Redesigning a minibinder against 7,8-dihydroneopterin aldolase

The binder covers a patch of bacterial 7,8-dihydroneopterin aldolase where strands run beside a short helix and a proline-containing loop. The surface mixes nonpolar side chains with glutamates, arginines and exposed backbone.

Target sequence: MSAGEPVRVEIRGLSAFGPHGVTEAEREVGCRIVLDISFTVAGCTAVADDELDGTVDYGAVAAVAAAIVRERSCRTLEHLCGVIADELAARFEIEELEIRAAKPEPPLAVAIDEVAISLLRAGKP

Starting binder, 92 residues: ERIIREINNGDFSDQVYVYLVEYSDGEIFYKYKFVSGNQRLVLYVKDDPESYRKAIRFLRAILNGEFPQYKLTPEFRRNIESAIKYFERKIQ

The predicted pose of the binder on its target:
Amino acid sequence: MSAGEPVRVEIRGLSAFGPHGVTEAEREVGCRIVLDISFTVAGCTAVADDELDGTVDYGAVAAVAAAIVRERSCRTLEHLCGVIADELAARFEIEELEIRAAKPEPPLAVAIDEVAISLLRAGKP
Amino acid sequence: ERIIREINNGDFSDQVYVYLVEYSDGEIFYKYKFVSGNQRLVLYVKDDPESYRKAIRFLRAILNGEFPQYKLTPEFRRNIESAIKYFERKIQ
């Protein structure tokens, strides 16, 4: 019986809206957050047997991440990524978790397309 | 986000862009983009009174100098004021 194979899962362009920002006024009005999430399923048996319980449900991963963006209020993108990472690590059997959180068209006097940060959790978080 | 359509019905100056947008989780917003030189002010507003009130409070905070990173030219100020009045009418 196969022990499974490592598989990298990538969720790209997950767009959600939530009450984030340094000032109370920004948090009240809310902002768009775009997440890119990737992780490793170390022993993915679904490669061989096409069974769902041999992998991680990436739809559920996306739903949990989007819910955190909607329901939590963070001052910094760094903290938002940390909250998402902690919750994903607690609920899913994943490794090498990377979360990129971007704020498109940030409210700055300088015209830039986005500000983003990436949080990397090596190994089993 | 997916842009469903651009809204151009004459309620705002040509420096204010309005889009209907959809997010990955199916939520729908009106995206208001105010352009002033290199400055961009973007708001996402739902068609409900609380969302309009939050938008008004944020725009008033900008007019009151609580976001000093914005340079409030006369035209930028007028466009913000017009948006506040528009949102106030939507609450009525």

Every structure and outcome here reflects a computed view of the interface, and none comes from a laboratory measurement.

Target residues are always labelled as such; all others belong to the binder. At the start, Y23, F29 and Y44 gather around target F17, S24 hydrogen-bonds to the backbone of target G13 and S15, and the binder's first helix lies against target A25, E26, E28 and V29. Each variant is made from, and compared with, the best design so far, and its changes carry forward only if it ranks better.

R40Y ranks about the same as the starting design. In strand 4, the arginine only grazes target P106 and P107, whereas the tyrosine rests on target A111. Elsewhere R57 stops packing against target E28, which may offset that gain.

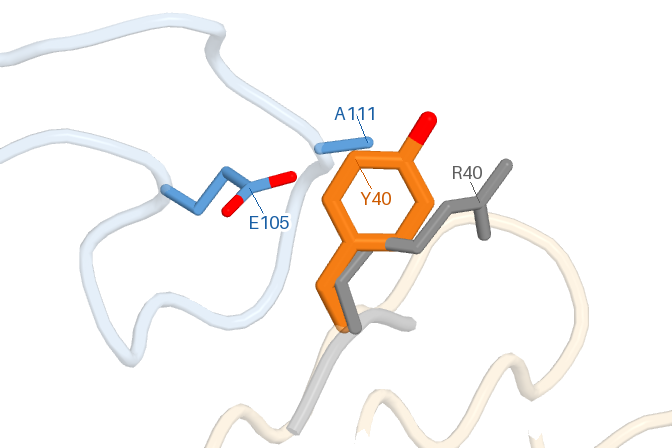
R40Y beside target E105 and A111, with the old side chain gray, the new one orange and the target's residues blue. The close-ups each come from a single predicted structure, whose polar contacts are dashed; the discussion ignores those that don't recur across predictions.

N38V/K54E is predicted to bind worse. Loop residue N38 had brushed target A109 and A111, and K54 in helix 1 had lain against target E28. The variant cannot be placed reliably, but repulsion between neighboring glutamates is a plausible cause.

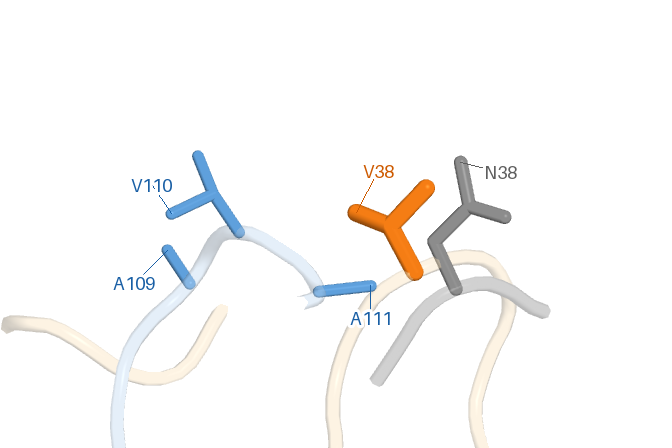
N38V with target A109, V110 and A111.

F58Y leaves the ranking essentially unchanged. This helix 1 ring still covers target A25 and V29 but loses target E26, and R57 no longer packs against target E28. The added hydroxyl seems tolerated without being useful.

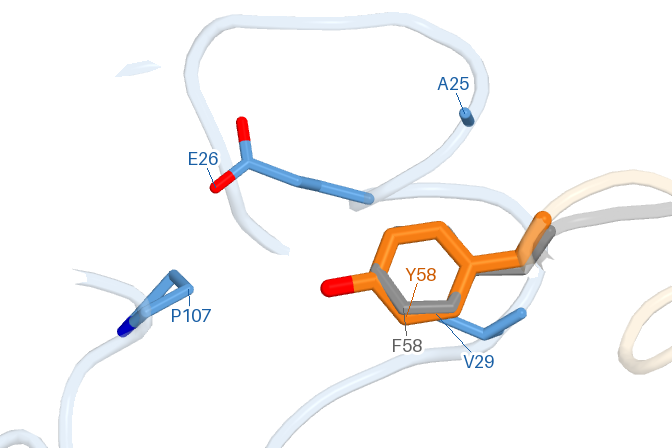
F58Y with target A25, E26, V29 and P107.

N38F/Y44M/R57H ranks better and becomes the best design so far. F38 gains a backbone hydrogen bond to target A111. In strand 4, M44 keeps the tyrosine's contact with target F17 but gives up target R32, and in helix 1, H57 replaces a salt bridge to target E28 with a hydrogen bond. The backbone of R40 also bonds to target L108. Closer backbone pairing may help, though no single change can take the credit.

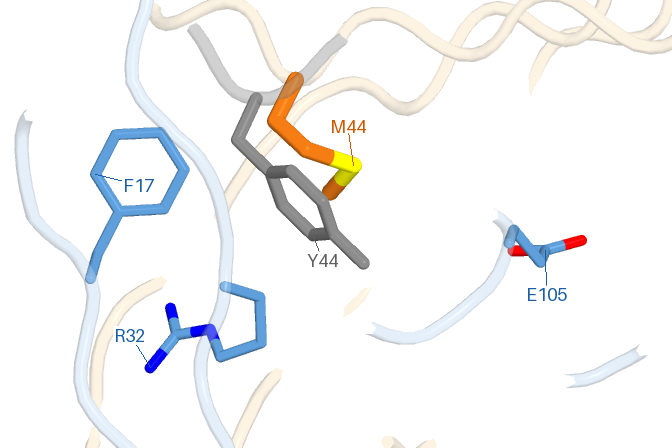
Y44M with target F17, R32 and E105.

Y23R/S24Q is predicted to impair binding severely. Beforehand, Y23 in strand 2 leans on target R32, and loop residue S24 lightly touches target G13 and S15. Afterwards no dependable binding arrangement emerges. The new arginine may repel target R32, and glutamine may be too long to fit beside the target strand.

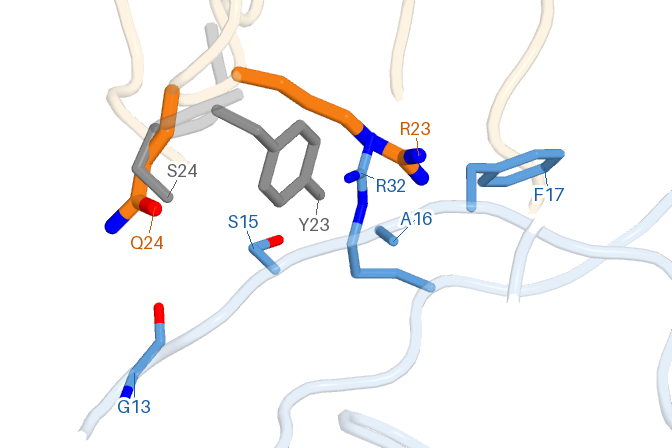
Y23R/S24Q laid onto the earlier design's pose, with target G13, S15, A16, F17 and R32.

Y23K/F38Y/R40L ranks far worse, and its position on the target is uncertain. The replaced residues had supplied packing on target R32 and A111 and backbone bonds to target L108 and A111. A positive charge at position 23 is again suspect, although the other changes could contribute.

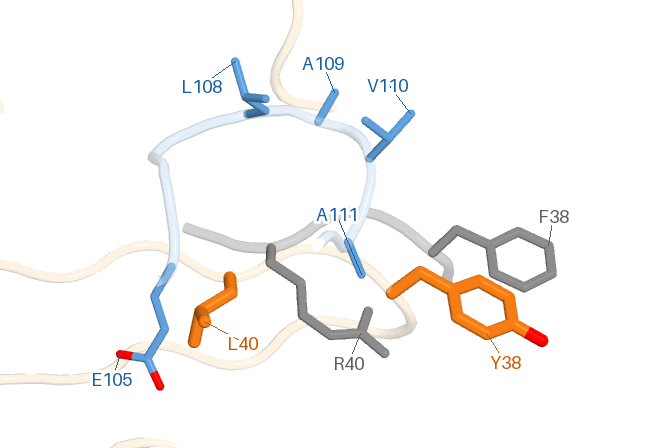
R40L and F38Y with target E105, L108, A109, V110 and A111.

F38L/V42K is predicted to bind far worse. F38 had bonded to the backbone of target A111, and V42 in strand 4 had sat against target E105. Lysine might seem a natural partner for that glutamate, yet no convincing complex forms. Losing a compact, strand-favoring valine may cost more than the charge offers.

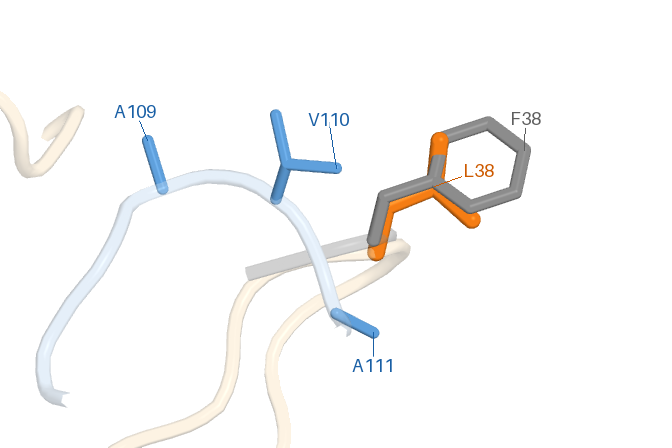
F38L with target A109, V110 and A111.

Y23M is predicted to improve binding, and it is kept. Where the tyrosine packed only against target R32, methionine reaches target S15, A16 and F17 too. E1 also recovers its hydrogen bond to target S15 and its salt bridge with target R32, while D25 loses its own bridge to that arginine. This lone change suggests that a flexible nonpolar chain fits here better than a rigid ring.

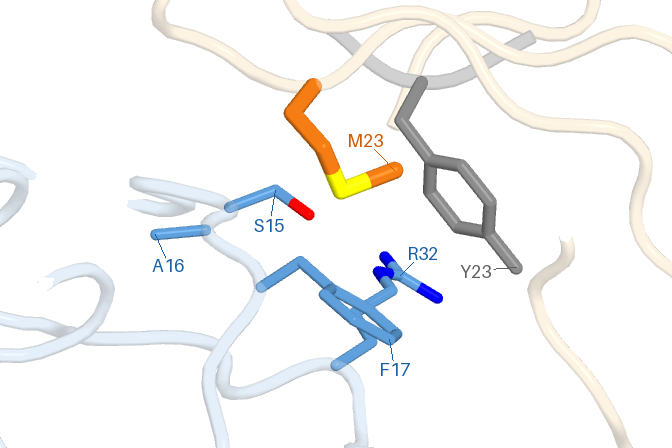
Y23M with target S15, A16, F17 and R32.

With S24D/M44F, the design ranks worse. F44 adds target R32 to its contact with target F17. However, D24 loses the serine's packing on target L14 and its backbone-to-backbone bond with target S15, and M23 slips off target S15 and A16. Aspartate may be the problem, since a charge is costly to bury against backbone.

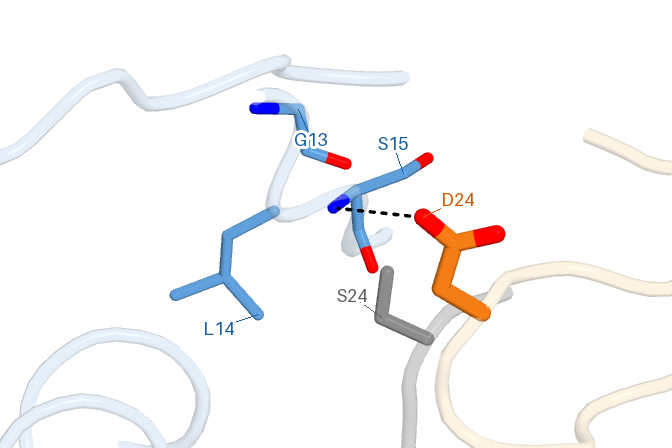
S24D with target G13, L14 and S15.

F38N/H57R ranks better, so both starting residues return and carry forward. Position 38 only skims target V110 and A111 with either side chain, while R57 turns a hydrogen bond to target E28 back into a salt bridge. The charge pair may help, as may removing a little-used nonpolar ring. The result also hints that Y44M was the useful part of the earlier triple change.

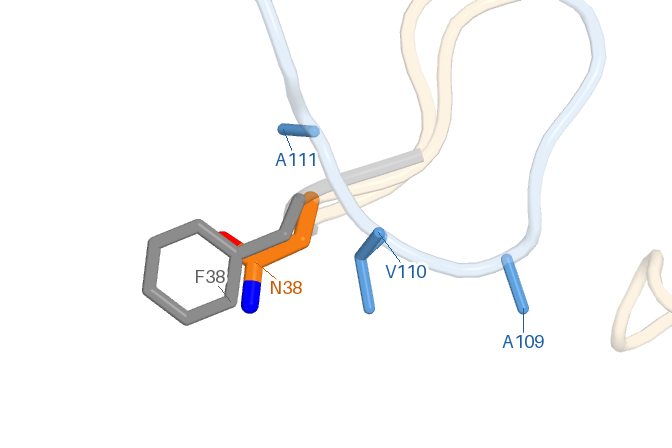
F38N with target A109, V110 and A111.

R40Y, tried on this newer background, makes no appreciable difference to the ranking. Tyrosine settles against target E105 and A111, which arginine hardly reached, and F67 picks up target T23. These extra contacts bring no predicted benefit.

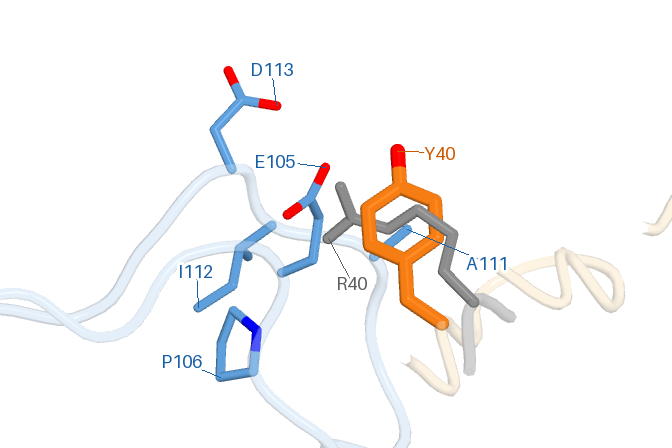
R40Y with target E105, P106, A111, I112 and D113.

E27P ranks level with the best design so far. E27 in strand 3 is at the fringe of target F17 and R70, and proline makes no lasting contact, though D25 now touches target A66. There seems to be little to lose here.

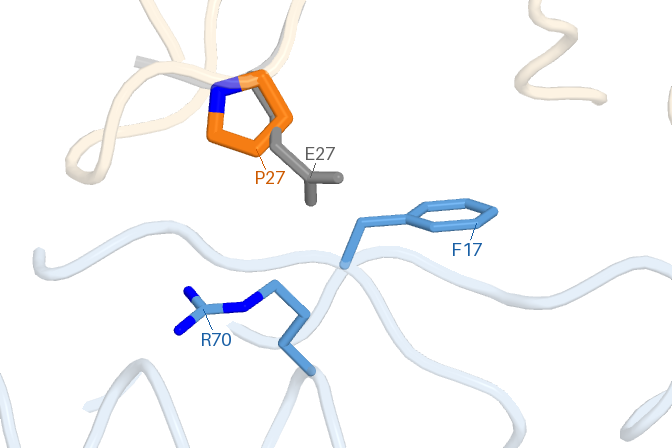
E27P with target F17 and R70.

S24T/E27D/A55D is predicted to bind far worse. T24 keeps the serine's contacts and adds a hydrogen bond to target G13, while D27 has no stable partner and M23 loses target F17. Position 55 in helix 1 remains just within reach of target V29. An aspartate beside that nonpolar residue could be costly, but the contacts do not fully explain so large a drop.

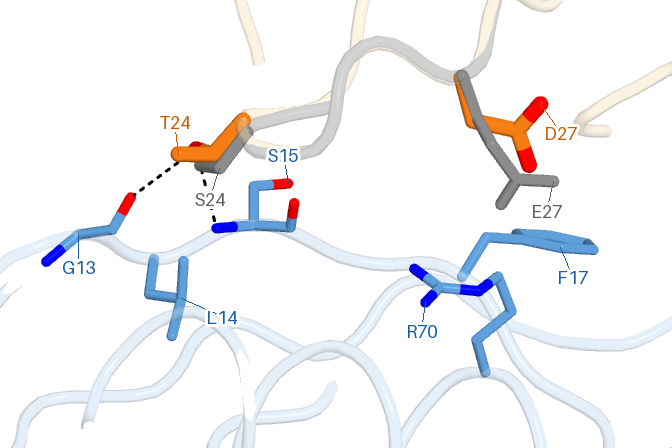
S24T and E27D with target G13, L14, S15, F17 and R70.

M44F/Y70M is predicted to bind better, and both changes are retained. F44 spans target F17 and R32, where methionine met only the former. Loop residue 70 shifts from target P107 to L108, a good nonpolar match for methionine. S24 gains a hydrogen bond to target G13, while K33 loses its salt bridge with target E105. M44F has now appeared in both a worse and a better variant, so its own effect is unresolved.

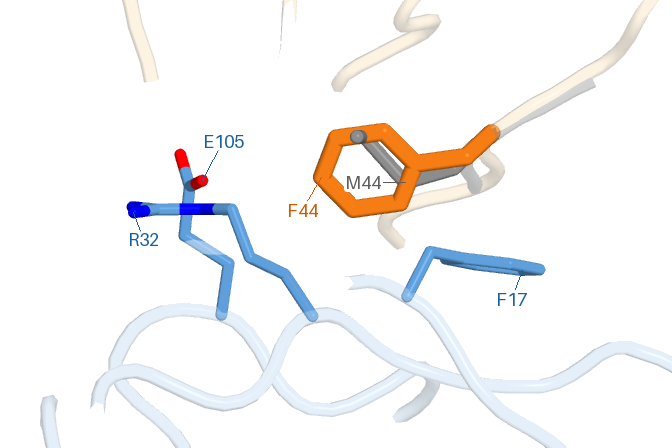
M44F with target F17, R32 and E105.

Q39M/K54R/F67S ranks worse. M39 in strand 4 makes firmer contact with target A109 than glutamine did, and R54 adds a hydrogen bond to the backbone of target E28. But loop residue F67 had bridged target A25 and L108, and serine holds neither. The loss of that nonpolar cover probably outweighs the gains.

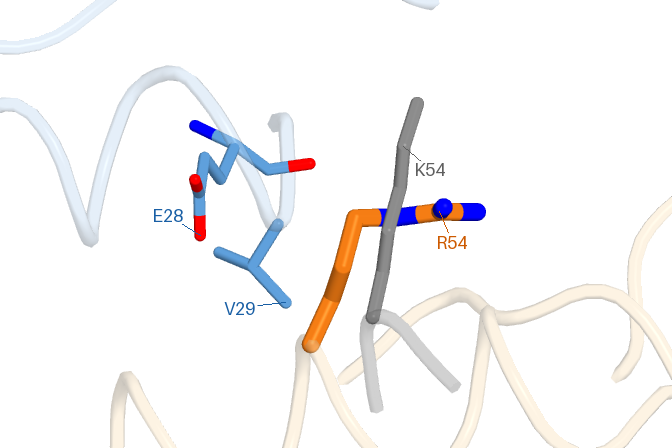
K54R with target E28 and V29.

R40V/L41F is predicted to impair binding. V40 touches target E105 but lacks the backbone bond R40 made to target A109. Next along strand 4, F41 meets target P107 in place of the leucine's partner, target L108. Together they seem to disturb how the strand lies on the target.

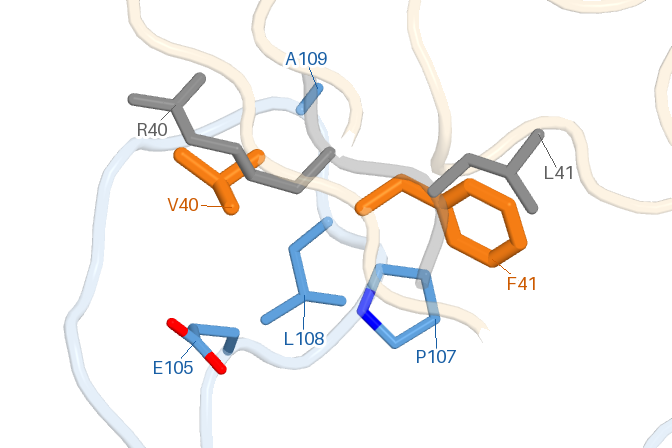
R40V/L41F with target E105, P107, L108 and A109.

L41Y alone ranks far worse. Tyrosine gives up target L108 and scarcely reaches target P107, and farther away M23 loses target F17. New salt bridges from K33 and R40 to target E105 do not compensate. Both aromatic replacements lose the same contact, suggesting a space shaped for leucine.

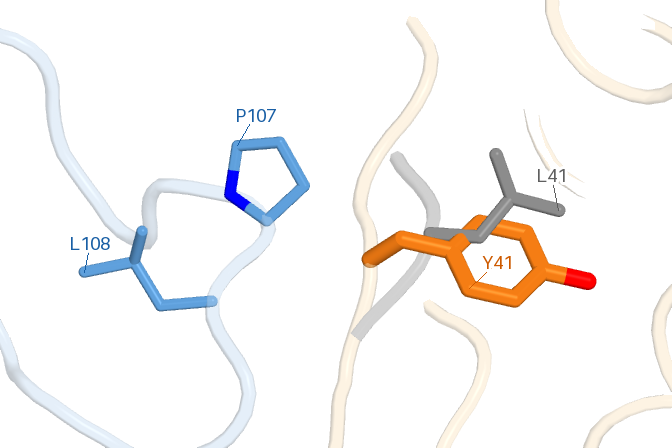
L41Y with target P107 and L108.

E27M leaves predicted binding about where it was. Methionine lies along target R70, which glutamate only brushed, but this peripheral contact appears to add little.

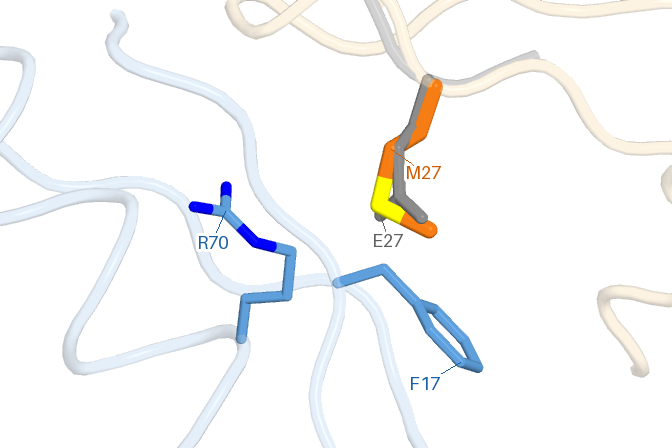
E27M with target F17 and R70.

The best design overall is the one produced by M44F/Y70M. It differs from the start by Y23M/Y44F/Y70M, ranks far better than the start, and has a confidently predicted interface.

Final binder: ERIIREINNGDFSDQVYVYLVEMSDGEIFYKYKFVSGNQRLVLFVKDDPESYRKAIRFLRAILNGEFPQMKLTPEFRRNIESAIKYFERKIQ

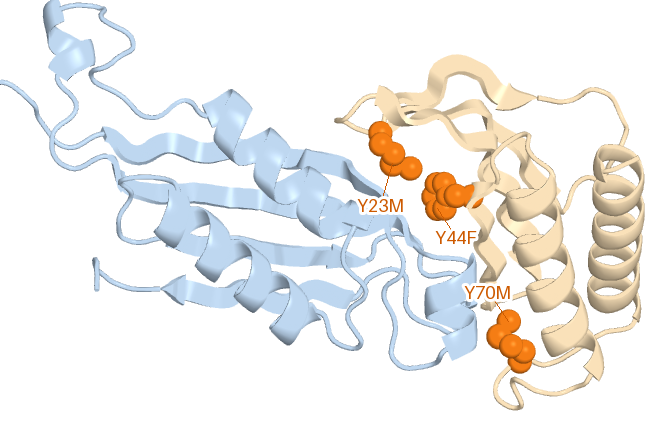
The whole final complex, with the target pale blue, the binder pale orange and the side chains that differ from the start as orange spheres.

The predictions favor a binder that covers two nonpolar patches and pairs with the backbone beside each. Around target F17 and R32, they favor flexible methionine at 23, supported by F29 and a nonpolar residue at 44, with small, neutral S24 bonding to target G13 and S15. Around target L108 and the neighboring helix, they favor leucine at 41 among F58, I62, F67 and M70, while the backbones of N38, R40 and V42 bond to target A111, A109 and P107, respectively. Complementary charges complete the modelled interface: E1 with target R32, D25 with target R70, K31 with target E105 and R57 with target E28.

The clearest thing to avoid is an aromatic ring at 41, especially tyrosine. Variants with several changes also argue, less directly, against positive charge at 23 or 42, negative charge at 24, 54 or 55, and a small polar residue at 67. Extra side-chain packing at 27 or 40 earns no predicted advantage.